# Fitting a nanobody to sigma-E

The target is RNA polymerase sigma-E factor from Gammaproteobacteria, or possibly one domain of it. The site is largely helical, mixing hydrophobic and acidic side chains, with an extended loop alongside.

Target sequence: MNTAVHPDPQCSLIEDLKRGDSSAYKKAVREYSPGMLAVARFYLDYSSAEEIVQDCWVTVIDAIHKFEGRSGLKTWLHRIVANRCKNKLRSSKREVAIDFSESLEPELANRFNAKGRWDLPPSLKFHESADTLMENEALSDCLDKHLSALPETQRSALMLYEAHQHKSEDVCNILDVSASNLRVLLHRARQKIFLMVEAFQETGEC

Starting nanobody: DVQLQASGGGSVQAGGSLRLSCVASQNLAWAYIVGWYRQVPGSQRERVALILLGLISYAGSVEGRFTISRDNAKNSIYLQMNNLKPEDSAVYYCRAAGRRSYWGQGTQVTVSS

Folding the sequences together gives this model.
């Protein structure tokens, strides 16, 4: 059997979507909607963001035929969502509010150098005991809680850059922010999340 | 829901290398944590390496020898294991975790003296 027999799963999904396969459509909605919602939440409140994501899926049935593959399906979907959100804000004459005056948490002030990088990075060492299963579930729950508590602009930027692994240029394009503004959003999000992770690992408390 | 398939284990002499792969049934962008864990019979499963939203961490016993990576385009998580030692022998499991946690079925690594 030839190792080239197994096509890229994304390529197969795209072809099935283009021919209107309802099973492929359900799979794509399940797989990509969380990231699309993260994009929309940067711009809009939760209920409006959900509506925009639903609307985007309705248009994808036809728009997929125009998908040329220059970017991945994920990036293409995120740009569609972002464009719809920007149009909605523009028609209502509203803008995304990002507070760039937020100061560094006192516990973190001495952990960063003048370039905004960690001098004293958080440690992901768990307790000396080897009971990692319960700690890993608790860490995941704690992380979800603190991610949910981030300002939406910071959370969306962190998720797109770190979890979805978009290039910084693509994140800037999707979120319509400058490179310097993206660095601020990511810096603030990382500070809050990594401080929480370090504290959780030292105390077990979320 | 999400299925993870770990592979790449096998038998190797001490000092050797193996590369583990973990392929997910869908993209992993929902996951806050991806990682590799290992278990010796009679012991609890222990963390080997993880990626937590860009922060990479290794167990002290493998630091400098193992490298974790991910490739979202291939829905995959990797563990490159160099300079293997007999104490690295275990079943290795991959994990992806967000609001829910999913585990691979494991792949056996055996390192002989």
């Amino acid at each position: 059997m030839n190792t080239a027999v197994h096509p890229d799963p994304q390529c197969s999904l795209i072809e099935d979507l283009k021919r209107g396969d309802s099973s492929a459509y359900k799979k794509a909605v399940r797989e990509y909607s969380p990231g699309m919602l993260a994009v929309a939440r940067f711009y809009l409140d939760y209920s409006s963001a959900e509506e925009i994501v639903q609307d985007c899926w309705v248009t994808v049935i036809d728009a997929i035929h125009k998908f040329e593959g220059r970017s991945g399906l994920k990036t293409w979907l995120h740009r569609i969502v972002a464009n719809r959100c920007k149009n909605k804000l523009r028609s209502s004459k509203r803008e995304v509010a990002i507070d760039f005056s937020e100061s560094l948490e006192p516990e973190l002030a001495n952990r960063f150098n003048a370039k905004g990088r960690w001098d004293l990075p958080p440690s992901l060492k768990f307790h000396e005991s080897a009971d990692t299963l319960m700690e890993n579930e608790a860490l995941s729950d704690c992380l979800d809680k603190h991610l949910s508590a981030l300002p939406e602009t910071q959370r969306s930027a962190l998720m797109l850059y770190e979890a979805h692994q978009h290039k910084s240029e693509d994140v800037c394009n999707i979120l319509d922010v400058s490179a310097s503004n993206l660095r601020v959003l990511l810096h603030r999000a990382r500070q809050k999340i990594f401080l929480m992770v370090e504290a959780f690992q030292e105390t077990g408390e979320c | 829901d999400v299925q993870l398939q770990a592979s790449g284990g096998g038998s190797v002499q001490a000092g050797g290398s193996l590369r583990l792969s973990c392929v997910a049934s869908q993209n992993l962008a929902w996951a806050y944590i991806v990682g590799w864990y290992r278990q010796v019979p009679g012991s609890q499963r222990e963390r080997v390496a993880l990626i937590l939203l860009g922060l990479i961490s290794y167990a002290g016993s493998v630091e400098g020898r193992f490298t974790i990576s991910r490739d979202n385009a291939k829905n995959s998580i990797y563990l490159q294991m160099n300079n293997l030692k007999p104490e690295d022998s275990a079943v290795y499991y991959c994990r992806a975790a967000g609001r829910r946690s999913y585990w691979g079925q494991g792949t056996q690594v055996t390192v002989s003296s």

Nothing here is measured: the complexes are predicted, and effects on binding are computed from those models. Numbering is sequential along each chain rather than by an antibody scheme, and every replacement is in the nanobody.

## 1. A31→L and S57→D

A31 in CDR1 grazes target A163, while S57 in CDR2 rests on target L124 and hydrogen-bonds to its backbone. The modelled interaction gets weaker. L31 finds no steady partner, and D57 keeps the packing but loses the bond. A carboxylate may sit poorly against leucine, though either replacement could be responsible.

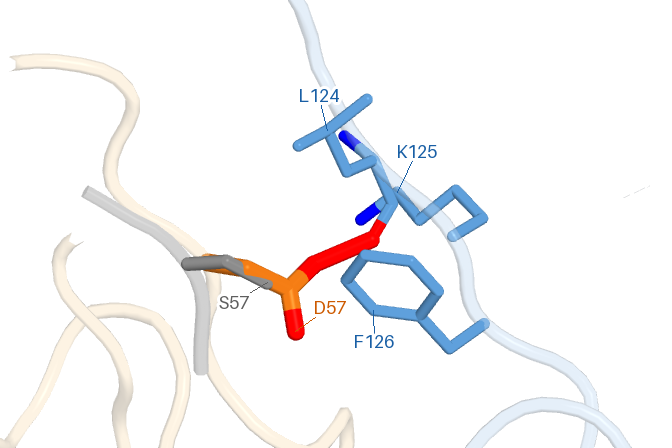
S57→D near target L124, K125 and F126, with the old side chain gray, the new one orange and target residues blue. Here and below, any dashes link polar atoms that lie close in one sampled model; the text follows the consensus of the predictions, so the two can differ.

## 2. A29→K and Y32→L

In CDR1, A29 touches target H164. Y32 lies against target L143, D144, L147 and M159, hydrogen-bonding to D144. This mutant is far less likely to bind, by the model, and has no reliable pose. Leucine lacks tyrosine's reach and hydroxyl, a plausible cause, but K29 may contribute.

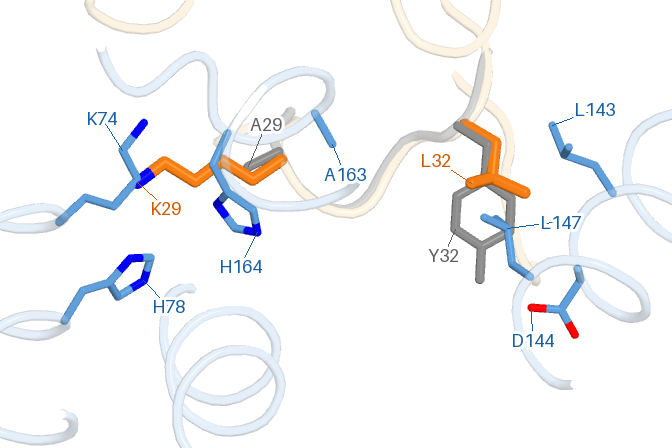
Y32→L and A29→K laid onto the earlier pose, near target L143, D144, L147 and H164.

## 3. N27→F and L53→F

N27 in CDR1 hydrogen-bonds to target E31, and L53 in CDR2 contacts target L147 and E162. The modelled interaction gets much weaker, with no dependable docking. Phenylalanine cannot make asparagine's side-chain bond, and it may be too bulky at 53.

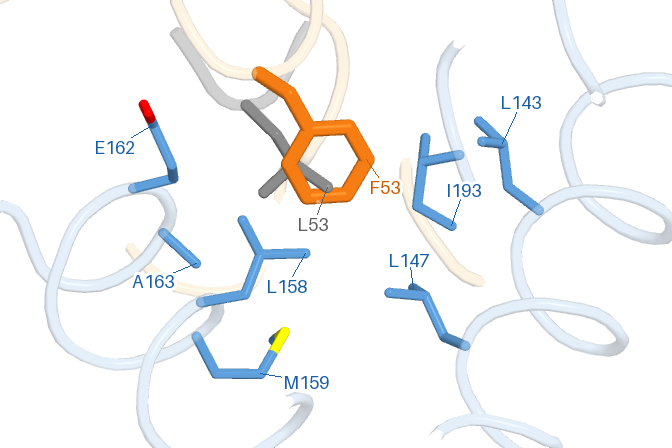
L53→F among target L143, L147, M159 and E162.

## 4. Y32→I and L52→S

Y32 covers the target's L143–L147 patch, and L52 in CDR2 meets target L139, L143 and V197. Binding becomes far less likely in the model, which cannot place the nanobody with confidence. Shrinking both side chains probably leaves too much hydrophobic surface uncovered.

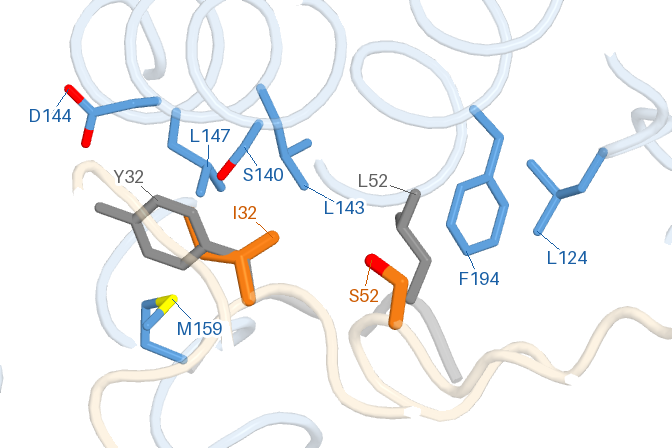
Y32→I and L52→S laid onto the earlier pose, near target L143, D144, L147 and F194.

## 5. A29→M and R99→V

A29 sits against target H164, and R99 in CDR3 forms a salt bridge with target D144. The predicted interaction weakens sharply, leaving the pose uncertain. Valine cannot pair with aspartate, which suggests the charge matters, although methionine's share is unknown.

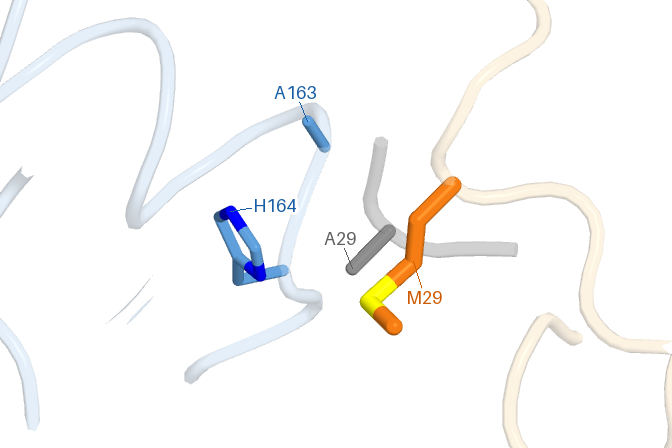
A29→M beside target A163 and H164.

## 6. Y32→R and R99→Y

Both original residues engage target D144, Y32 by a hydrogen bond and R99 by a salt bridge. With the two swapped, the model finds binding much less likely and offers no trustworthy pose. Placement seems to matter: the positive charge would now face the leucines that the ring covered.

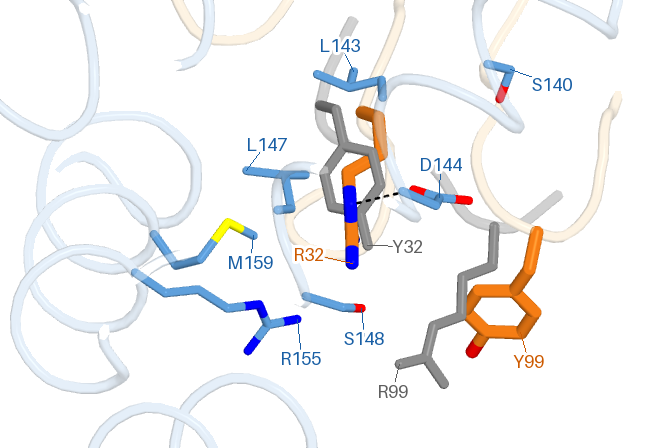
Y32→R and R99→Y around target L143, D144, L147 and M159.

## 7. Y32→F and R99→K

These conservative replacements alter the same two partners of target D144. The modelled interaction gets much weaker. F32 still lies on target L143, D144 and L147, but loses M159 and the hydrogen bond, while K99 touches D144 without a salt bridge. Losing both polar links to the aspartate is the likely cost.

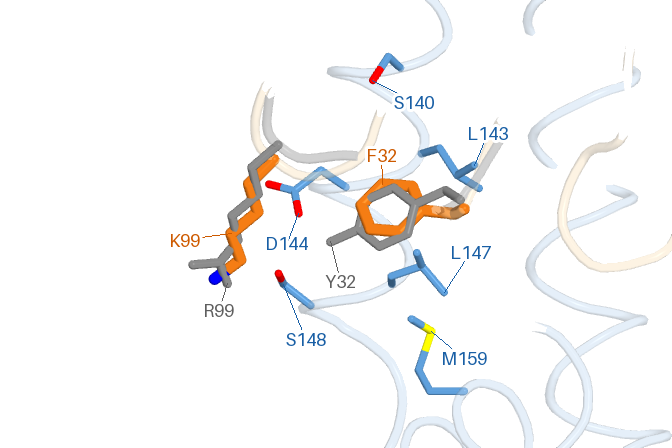
Y32→F and R99→K beside target L143, D144, L147 and M159.

## 8. A29→Y and I33→Q

A29 contacts target H164, and I33 in CDR1 nestles against target L139, S140 and L143. Predicted binding is about the same, so the starting design remains the running best. Y29 adds contact with target K74, while Q33 trades hydrophobic packing for a hydrogen bond to S140. Gains and losses may cancel, and position 29 evidently has room for a ring.

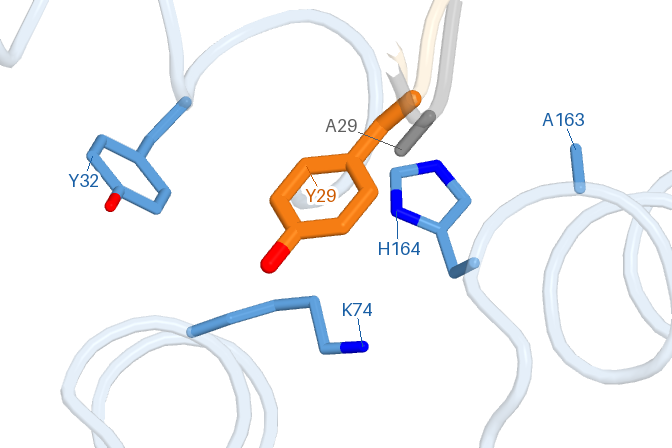
A29→Y near target Y32, K74, A163 and H164.

## 9. S57→G and R99→K

S57 bonds to the backbone of target L124, and R99 pairs with target D144. The modelled interaction gets stronger, and this mutant becomes the running best.

G57 only brushes the target loop, but nanobody L50 now reaches target L124, and L55 reaches target W118. Glycine may let CDR2 settle closer. K99 holds the salt bridge here, which points to the missing tyrosine hydroxyl as the likelier problem in mutant 7.

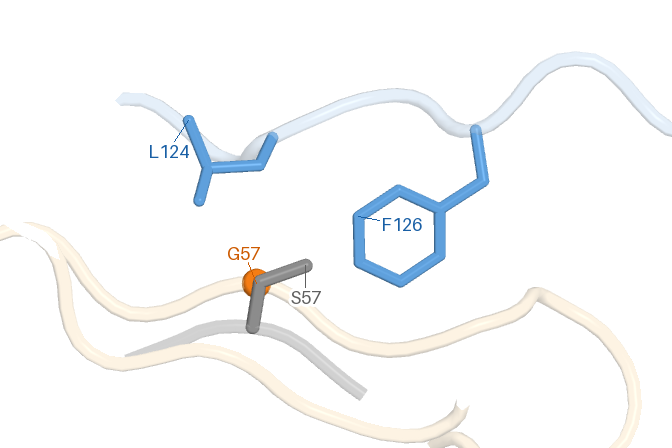
S57→G beside target L124 and F126.

## 10. L50→K and L52→W

L50 in CDR2 rests on target L124 and F126, and L52 on target L139, L143 and V197. By the model, this mutant is far less likely to bind, and no convincing pose emerges. Lysine brings charge to a greasy surface, and tryptophan may overfill the space at 52.

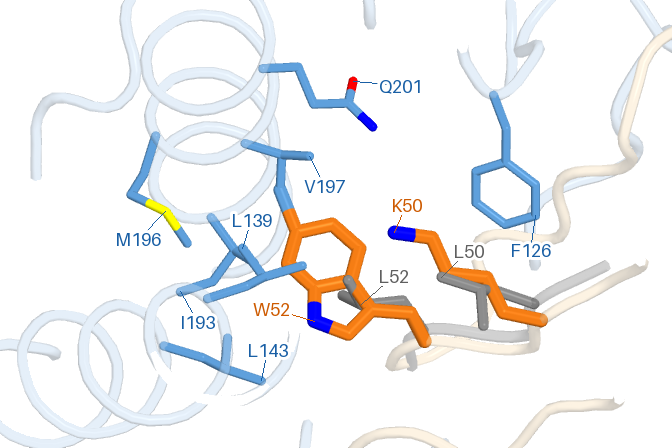
L52→W and L50→K near target F126, L139, L143 and V197.

## 11. I33→A and Y58→L

I33 contacts target L139, S140 and L143, whereas Y58 in CDR2 skims target L124 and F126. The modelled interaction is much weaker, and its geometry unresolved. Alanine offers neither isoleucine's packing nor glutamine's hydrogen bond, although L58 could also be at fault.

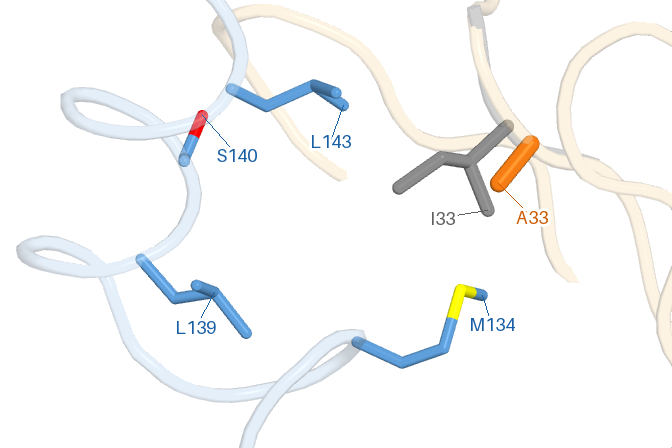
I33→A facing target L139, S140 and L143.

## 12. L55→G and G57→W

L55 in CDR2 lies against target W118, P122 and F194, while G57 hardly meets the target. Predicted binding weakens greatly. G55 keeps only a glancing contact with F194. W57 lands on target L124 and F126, but nanobody L50 loses L124. The new ring apparently cannot make up for the packing lost, and may crowd its neighbours.

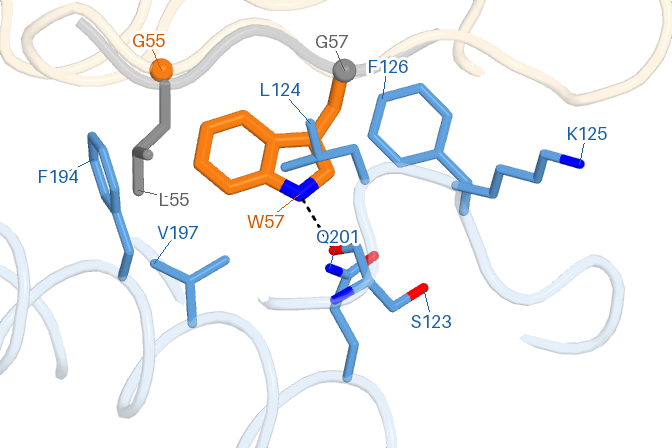
L55→G and G57→W near target L124, F126, F194 and V197.

## 13. G54→E and R95→T

G54 in CDR2 grazes target E162. R95 in CDR3 bonds to the backbone of target N136 and forms a salt bridge with target E137. Binding is much less likely, by the model. E54 pairs with target R190 but sits close to the like-charged E162, and T95 scarcely reaches N136. Repulsion and arginine's lost bonds may both outweigh the new salt bridge.

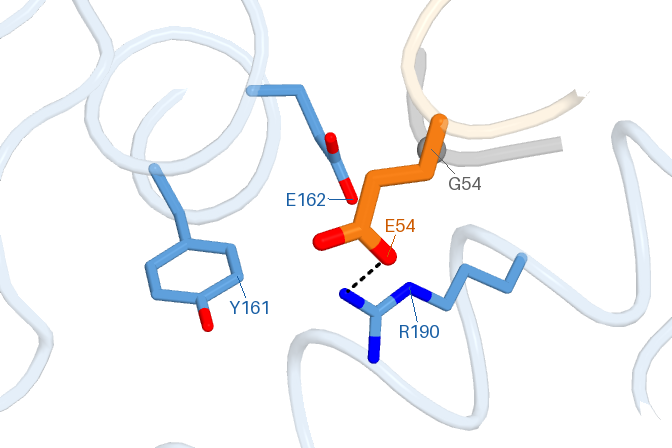
G54→E near target Y161, E162 and R190.

## 14. Y32→D and L50→M

Y32 spans target L143, D144, L147 and M159, and L50 touches target L124 and F126. The modelled interaction gets far weaker, with no credible pose. Aspartate would strip away the ring and put negative charge beside D144, making it a likelier culprit than methionine.

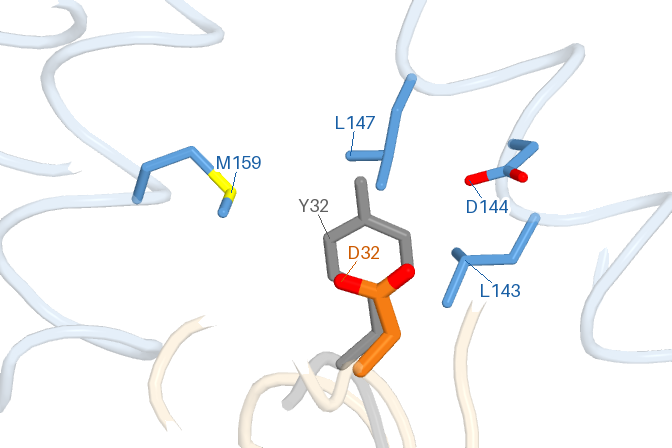
Y32→D among target L143, D144, L147 and M159.

## 15. N27→D and L55→F

N27 hydrogen-bonds to target E31, and L55 contacts target W118, P122 and F194. This mutant is more likely to bind, by the model, and takes over as the running best.

F55 keeps those contacts and adds target L124, R190 and I193, suggesting it fills a hollow that leucine only partly occupied. D27 gains a salt bridge to target K74, though it lies near the like-charged E31. The two contributions cannot be separated.

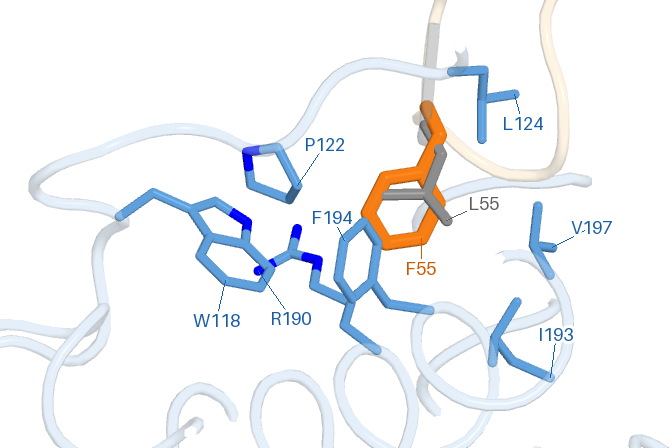
L55→F among target W118, P122, L124, R190, I193 and F194.

## 16. W30→F and L50→I

W30 in CDR1 has no steady target contact, and L50 now touches only target F126. The modelled interaction strengthens, and both replacements are carried forward. I50 reaches target L124 as well as F126, so its branched shape may suit the loop. F30 still has no steady partner, and the contacts do not explain any effect it has.

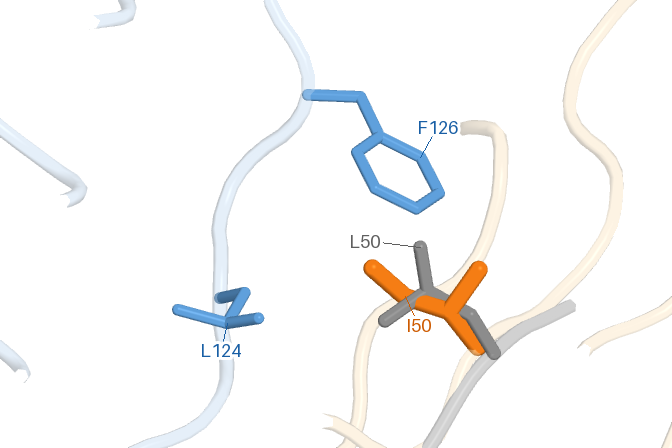
L50→I against target L124 and F126.

## 17. I33→V and Y58→T

I33 sits on target L139, S140 and L143, with Y58 at the fringe of target L124 and F126. The modelled interaction is essentially unchanged, and the running best stands. V33 only brushes S140 and L143, and T58 barely meets L124. The contacts do not show why this thinner packing costs so little.

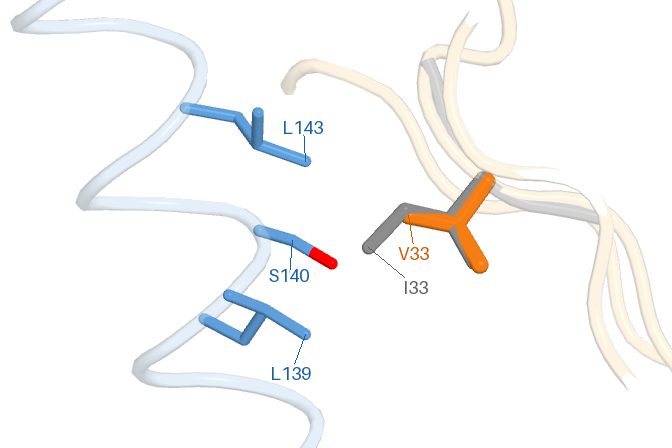
I33→V beside target L139, S140 and L143.

## What this target wants

The overall best is mutant 16, carrying N27→D, W30→F, L50→I, L55→F, S57→G and R99→K. Its pose is confidently modelled, and it is predicted to bind far better than the starting design.

Final nanobody: DVQLQASGGGSVQAGGSLRLSCVASQDLAFAYIVGWYRQVPGSQRERVAIILLGFIGYAGSVEGRFTISRDNAKNSIYLQMNNLKPEDSAVYYCRAAGKRSYWGQGTQVTVSS

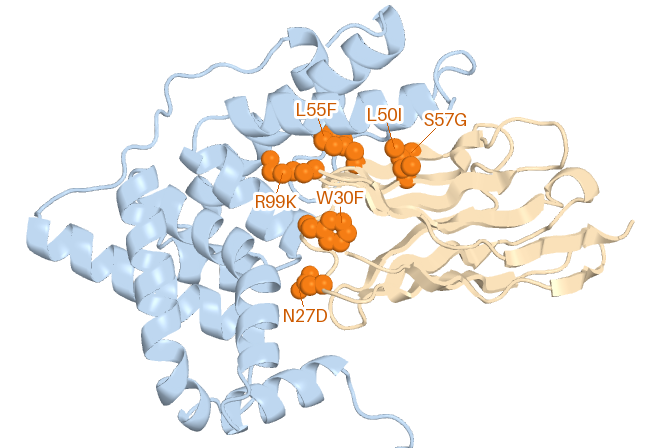
The final complex, with the target pale blue, the nanobody pale orange and side chains that differ from the start as orange spheres.

The predictions favor tyrosine at nanobody position 32, its ring on target L143, L147 and M159 and its hydroxyl bonded to D144. Every mutant lacking it fares far worse, though each has a second replacement. They also favor a hydrophobic CDR2: isoleucine at 50 against the target's L124–F126 loop, leucines at 52 and 53 on the helices, and phenylalanine at 55 between that loop and target F194, with glycine at 57.

Around this core, the favored design pairs charges: nanobody K99 with target D144, R95 with target E137, and D27 with target K74. Framework R47 and N72 add hydrogen bonds. Positions 29, 33 and 58 allow some variation.

The predictions argue against charge on the hydrophobic patches, acids beside target D144 or E162, and losing the positive side chains at 95 and 99. They also disfavor drastic shrinking at 33, 52 or 55, and large rings at 52, 53 or 57. Since all replacements come in pairs, these single-position preferences remain inferences.